The target is a polymerase beta nucleotidyltransferase domain-containing protein from Fusobacteriaceae.

Target sequence: MKEIKDIILEELSEIEKEIVYIFGSYAKGEATRSSDVDIAVYSLKDYDSFDFFLKAQNISKRIKREVDLVQLKQSSTVFQKEVIENGKVIFERSAIEREKFELLVFKKYSRLNEERKKIIENYGVEL

Starting nanobody, numbered sequentially along the chain: QVQLQESGGGLVQAGGSLRLSCAASGNISSIKAMGWYRQAPGKERELVAGIFRNGDISYADSVKGRFTISRDNAKNTVYLQMNSLKPEDTAVYYCAVYARSGGSLYYLDEYWGQGTQVTVSS

Co-folded model of the target and the binder:
């Protein structure tokens, strides 16, 4: 494998997926050096969490890094935005559909922030 | 590291019930997930049910609605309640634990029980 993405996609071959993102890092200044690889799968189907856990363990064994594997559809808008901004796309079924999904997430995030700003302005929230 | 003690298997007639127990001891704070697997003669070992440290639960499609996994945190024990048993459930059932040890920095180690026979007669 030239990159770990090929291993990831092999292990996820039975998952019906629209997009796969990869991200993960480990700061050198922590006395040890290792990096986690976070993998986010956008699928229109819900998959069993223990199956994803076992797939993460298999990927981890092959790439020799700690791996988390998460289902992006079920995640919060804030988390989805973080993945889109800070991750790398390693698989997409349709570039046009990915761009539509990503734009929708940014729109939802912006709307969420406007609602929070309005609440803060109206109540001066200190709770 | 982690030691597992299984109990609760045996012979039961179709439609009956059994409850399996798996008690963990040793470095139990390192446990991230526990599960039950089964292996019938001539078949591959398959996941039956799993439970994460946070309480999230998973079941194989073939046992949904009939089997219930649960955990007693005070006893560090996971249970598999098996109801409406069928002859097809006949297998050796294994408790598995996924825990972080000092051996691997990247993935969890697997610890396995010795297995307990479940036999369902018609």
């Amino acid at each position: 494998m030239k990159e770990i993405k090929d291993i990831i996609l092999e292990e996820l071959s039975e998952i019906e997926k629209e997009i796969v993102y990869i991200f993960g890092s480990y700061a050198k200044g922590e006395a040890t050096r290792s990096s986690d690889v976070d993998i986010a799968v956008y699928s229109l189907k819900d998959y069993d969490s223990f199956d994803f856990f076992l797939k993460a363990q298999n990927i981890s064994k092959r790439i020799k890094r700690e791996v988390d594997l998460v289902q992006l559809k079920q995640s919060s808008t804030v988390f989805q935005k973080e993945v889109i901004e800070n991750g790398k796309v390693i698989f997409e079924r349709s570039a046009i559909e990915r761009e539509k999904f990503e734009l929708l997430v940014f729109k939802k995030y912006s709307r969420l922030n406007e609602e929070r700003k309005k609440i803060i302005e109206n109540y001066g929230v200190e709770l | 590291q982690v030691q597992l003690q299984e109990s609760g298997g045996g012979l039961v007639q179709a439609g009956g019930s059994l409850r399996l127990s798996c008690a963990a001891s040793g470095n139990i704070s390192s446990i991230k997930a526990m599960g039950w697997y089964r292996q019938a003669p001539g078949k591959e070992r398959e996941l039956v049910a799993g439970i994460f440290r946070n309480g999230d639960i998973s079941y194989a499609d073939s046992v949904k609605g009939r089997f219930t996994i649960s955990r007693d945190n005070a006893k560090n024990t996971v249970y598999l309640q098996m109801n409406s048993l069928k002859p097809e459930d006949t297998a050796v059932y294994y408790c598995a634990v996924y825990a972080r040890s000092g051996g691997s920095l990247y993935y969890l180690d697997e610890y396995w029980g010795q297995g307990t026979q479940v036999t369902v007669s018609s």

Every structure and outcome here is computed by prediction rather than measured in an assay.

## Positions 52 and 107

What happens with F to L at position 52 and Y to F at position 107? The binder's F52, in CDR2, rests against target S49, F50 and F53, while Y107, in CDR3, lies on target S60 and K61.

The mutant ranks higher than the starting design and becomes the parent. L52 keeps the same partners, and F107 only grazes target K64 and R65. Binder K32 now meets target F53, and D56 hydrogen-bonds to target S49, though Y98 loses target F50 and L108 its backbone hydrogen bond to target Q57. The loops may settle differently, but neither mutation can be credited alone.

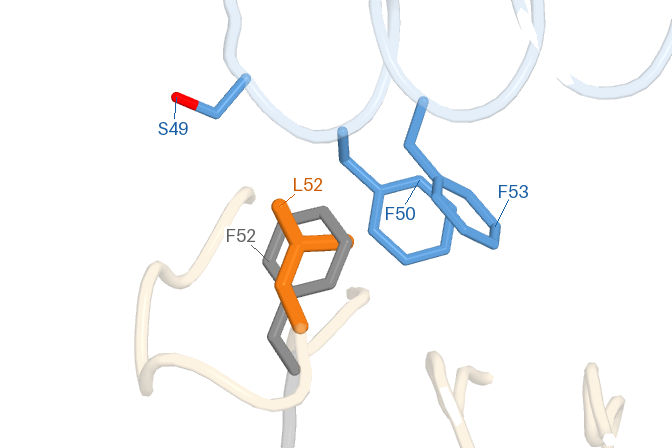
F to L at position 52 beside target S49, F50 and F53, with the old side chain gray, the new one orange and target residues blue. Here and below, any dashes link polar atoms that lie close in one sampled model; the description keeps to bonds found in a majority of the models.

## Positions 98 and 107

How does the parent respond to Y to H at position 98 with F to G at position 107? In CDR3, Y98 touches target F53 and L54, and F107 skims target K64 and R65.

This pair ranks lower. H98 retains only F53, and binder E110 loses its salt bridge to target K61. New backbone hydrogen bonds, from G107 to target S60 and from L108 to target Q57 and K61, apparently do not compensate.

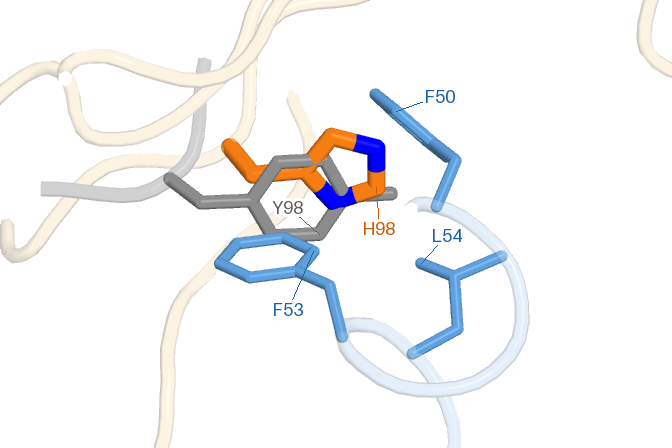
Y to H at position 98, with target F50, F53 and L54.

## Positions 51 and 100

What follows from I to M at position 51 and R to I at position 100? I51, in CDR2, brushes target F50, and R100, in CDR3, forms a salt bridge with target E66.

Together they are predicted to be damaging. M51 still brushes F50, but I100 finds no lasting partner, and binder E110 lies less closely against target K61. The lost charge pair is a plausible cause, although the two mutations are not separated here.

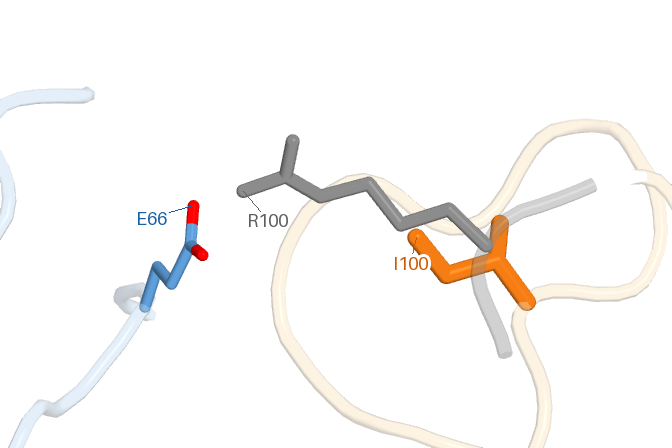
R to I at position 100, with target E66.

## Position 108

What does L to M at position 108 do? This CDR3 leucine sits against target F53 and Q57.

The change is predicted to be tolerated, ranking about level with the parent, which stays. M108 keeps Q57 and gives up F53, suggesting that this position's contact with the ring matters little.

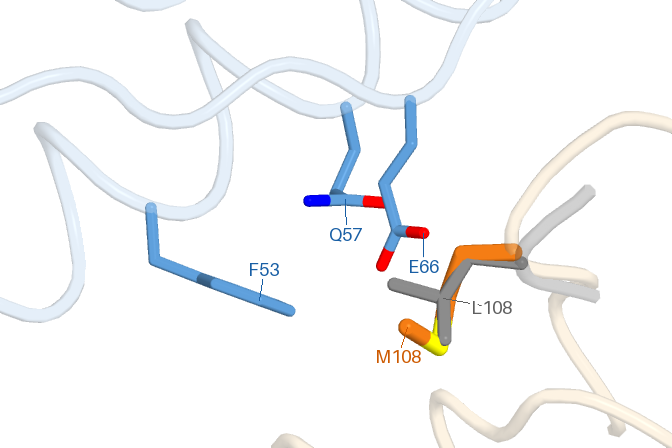
L to M at position 108, with target F53, Q57 and E66.

## Positions 58 and 98

How do S to H at position 58 and Y to K at position 98 fare? S58, in CDR2, hydrogen-bonds to target D48 and touches target F50, while Y98 covers target F53 and L54.

The mutant ranks far lower. Its placement on the target is too uncertain to read contacts from. Added bulk at 58 or a charge beside hydrophobic residues at 98 could each be responsible.

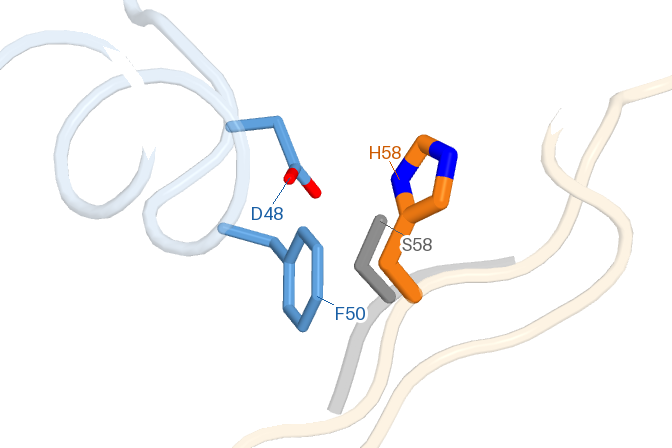
S to H at position 58, with target D48 and F50.

## Position 52

What comes of L to D at position 52? The leucine lies across target S49, F50 and F53.

The prediction is that this is severely damaging, and no reliable binding arrangement emerges. Aspartate is close to leucine in size, so the likely problem is burying a negative charge against two aromatic rings.

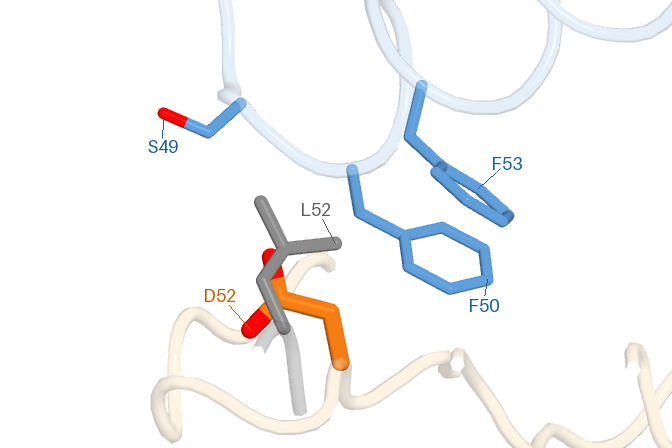
L to D at position 52, with target S49, F50 and F53.

## Position 100

What is the effect of R to G at position 100? The arginine pairs with target E66.

The mutant ranks below the parent. G100 holds no steady contact with the target. Glycine may also loosen the loop, but it shares with the earlier isoleucine the loss of positive charge, which suggests that the salt bridge helps this parent.

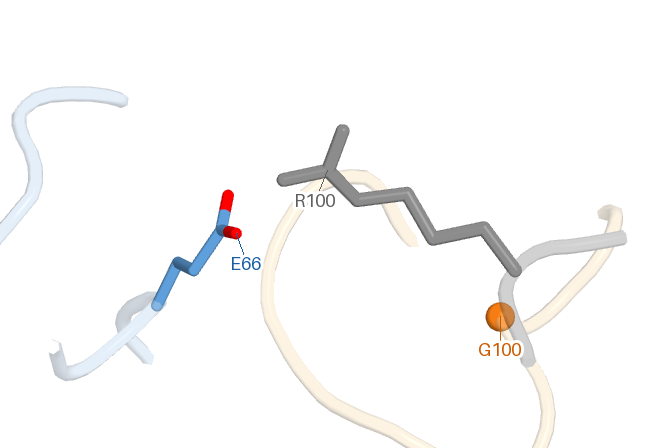
R to G at position 100, with target E66.

## Position 33

How does A to P at position 33 turn out? This small CDR1 residue nestles against target F50 and F53.

Proline is predicted to be highly damaging, and the complex cannot be modelled with confidence. Its ring restricts the backbone and removes an amide hydrogen, which may distort the binder just where it meets the two phenylalanines.

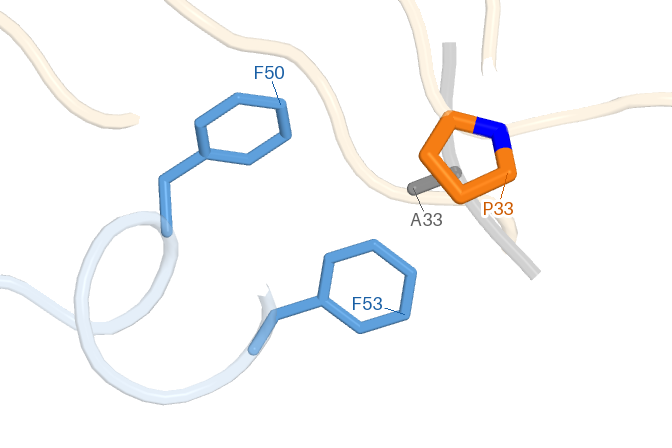
A to P at position 33, with target F50 and F53.

## Position 58

What happens with S to Y at position 58 alone? The serine touches target F50 and offers its hydroxyl to target D48.

This mutant ranks far below the parent. Y58 contacts both residues, but the hydrogen bond is gone. A long aromatic side chain probably crowds the site and carries its hydroxyl out of position.

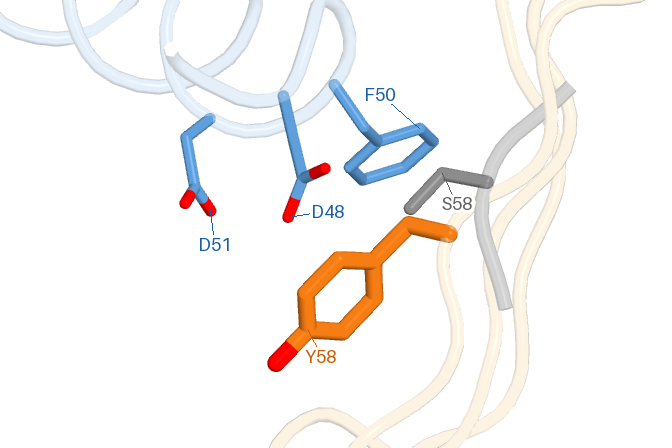
S to Y at position 58, with target D48, F50 and D51.

## A threonine at 108

What does L to T at position 108 bring? The leucine's partners are target F53 and Q57.

The mutation is predicted to be advantageous, and the mutant becomes the parent. T108 hydrogen-bonds to target E66 through both backbone and side chain, while binder E110 loses some close contact with target K61. A small polar residue may suit this acidic neighbour better than a hydrophobic one.

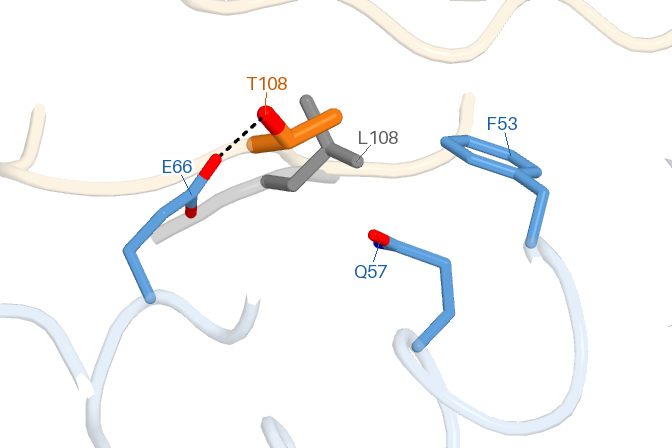
L to T at position 108, with target F53, Q57 and E66.

## An asparagine at 108

Where does T to N at position 108 leave the design? The threonine is hydrogen-bonded to target E66.

The ranking is essentially unchanged, so threonine stays. N108 makes no persistent target contact, so the bonds to E66 cannot by themselves explain threonine's advantage. Being small and polar, as both residues are, may matter more.

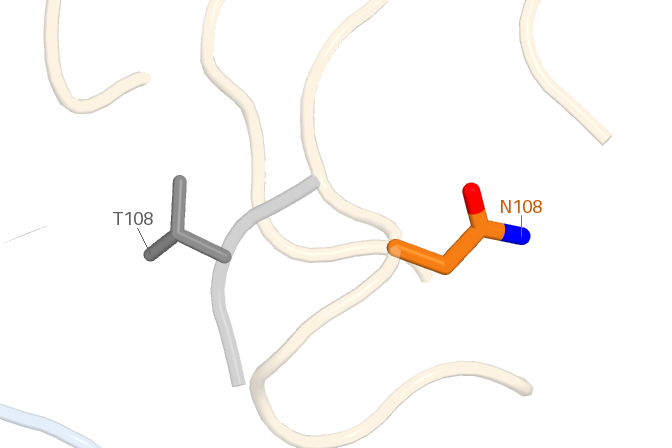
T to N at position 108, with the old binder laid onto the new pose and no target residue close enough to draw.

## A threonine at 58

How does S to T at position 58 compare? The serine bonds to target D48 next to target F50.

Threonine is predicted to be tolerated, with no clear gain, and serine is kept. T58 preserves the hydrogen bond and nestles against both residues. Set beside tyrosine, this suggests that the site prefers a hydroxyl on a short side chain.

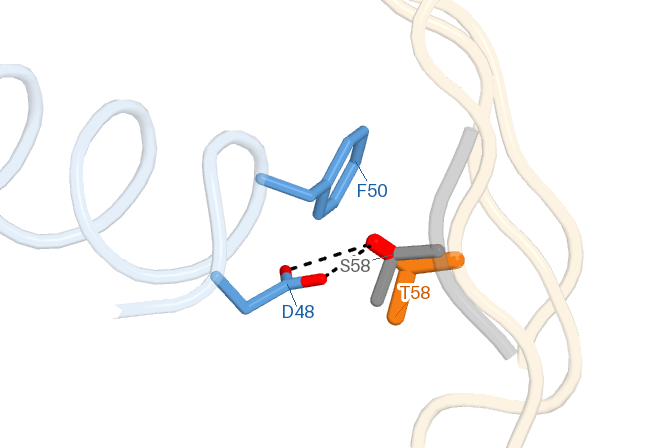
S to T at position 58, with target D48 and F50.

## Position 52 alongside T108

What does L to D at position 52 do now that the parent carries T108? The leucine still contacts target S49, F50 and F53.

The mutant again ranks far lower. D52 only grazes S49 and F50 and loses F53, consistent with a charged group being ill-suited to this hydrophobic patch.

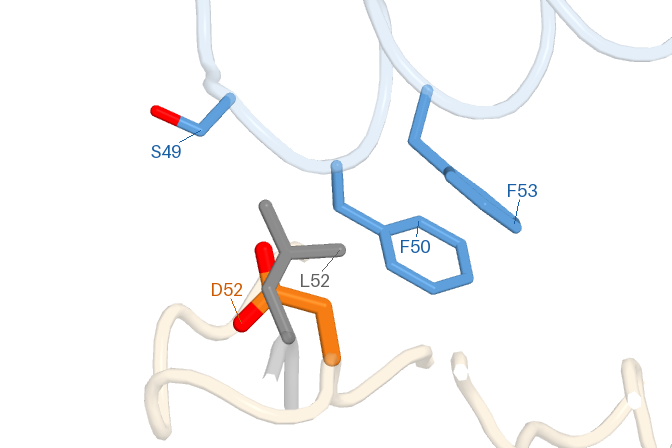
L to D at position 52, with target S49, F50 and F53.

## Positions 50 and 110

What results from G to D at position 50 and E to R at position 110? The binder's G50, in CDR2, lightly touches the target's F50, and E110, in CDR3, forms a salt bridge with target K61.

The combination is predicted to be very damaging, leaving no trustworthy placement. One mutation puts a charge near an aromatic ring, and the other could turn attraction to K61 into repulsion. Either or both may be to blame.

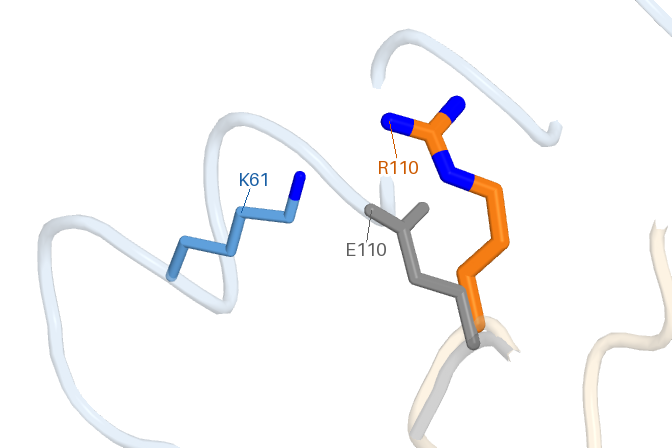
E to R at position 110, with the mutant laid onto the earlier design's pose beside target K61.

## Position 32

What about K to N at position 32? In the parent, this CDR1 lysine leans on target F53 and forms a salt bridge with target E66.

The mutant ranks about the same, and lysine remains. N32 keeps the F53 contact without the salt bridge, so that charge pair appears dispensable.

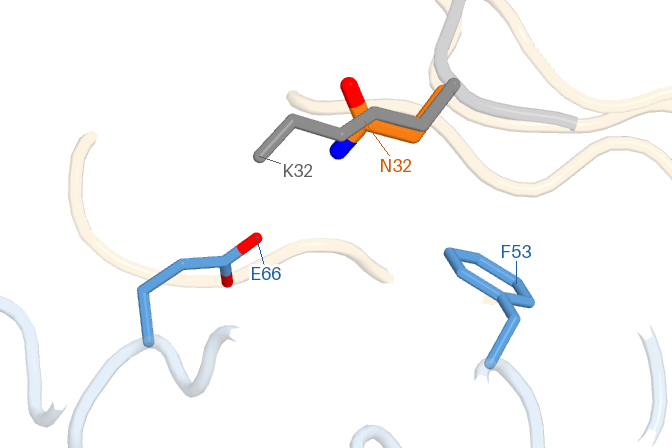
K to N at position 32, with target F53 and E66.

## Position 109

What does D to E at position 109 change? This CDR3 aspartate has no steady partner on the target.

The mutant ranks higher and is carried forward. E109 also lacks a steady target contact, but binder K32 gains a salt bridge to target D68. The effect may be indirect, through loop shape, and the contacts do not settle its cause.

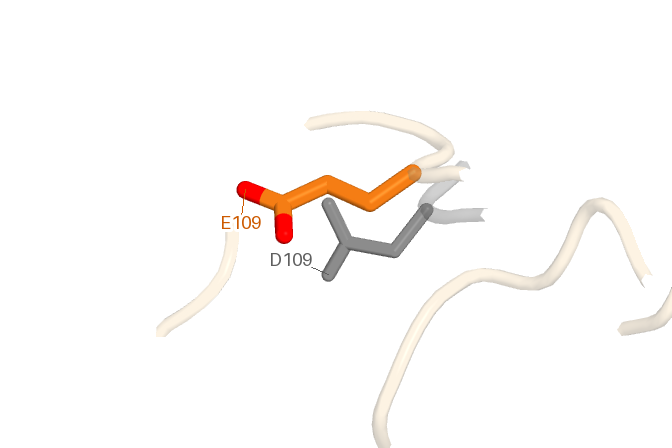
D to E at position 109, with no target residue close enough to draw.

## What the target wants

The best design carries L52, F107, T108 and E109. It ranks far higher than the start, with a confidently predicted interface.

Final sequence: QVQLQESGGGLVQAGGSLRLSCAASGNISSIKAMGWYRQAPGKERELVAGILRNGDISYADSVKGRFTISRDNAKNTVYLQMNSLKPEDTAVYYCAVYARSGGSLYFTEEYWGQGTQVTVSS

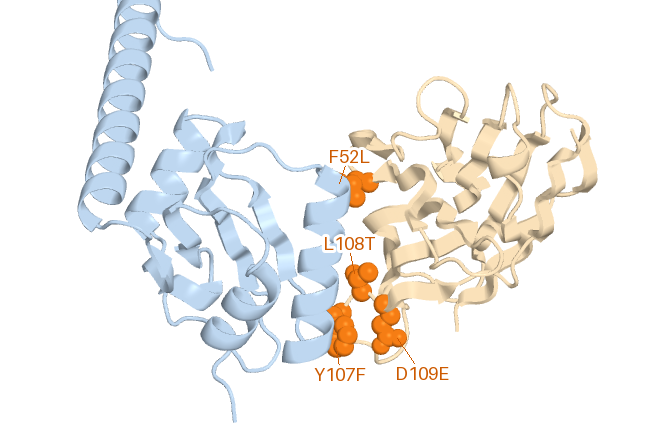
The whole final complex, with the target pale blue, the binder pale orange and side chains that differ from the start as orange spheres.

The predictions favor uncharged cover for the target's helical F50, F53 and L54, supplied by binder A33, framework L47, L52 and Y98. Beside this patch, they favor a short hydroxyl side chain, serine or threonine, at binder position 58 for target D48, while binder D56 hydrogen-bonds to target S49.

Around the charged edge, binder F107 lies along target K64, R65 and E66, and a small polar residue is favored at 108. Binder E110 pairs with target K61 and K32 with target E66 and D68, although asparagine is tolerated at 32 in an earlier parent. Arginine is favored at 100 where tested, though it is not among the final modelled contacts.

The clearest things to avoid, by these predictions, are aspartate at binder position 52, proline at 33 and a bulky ring at 58. Histidine or lysine at 98, aspartate at 50 and arginine at 110 are also suspect, but each is tested only alongside another mutation.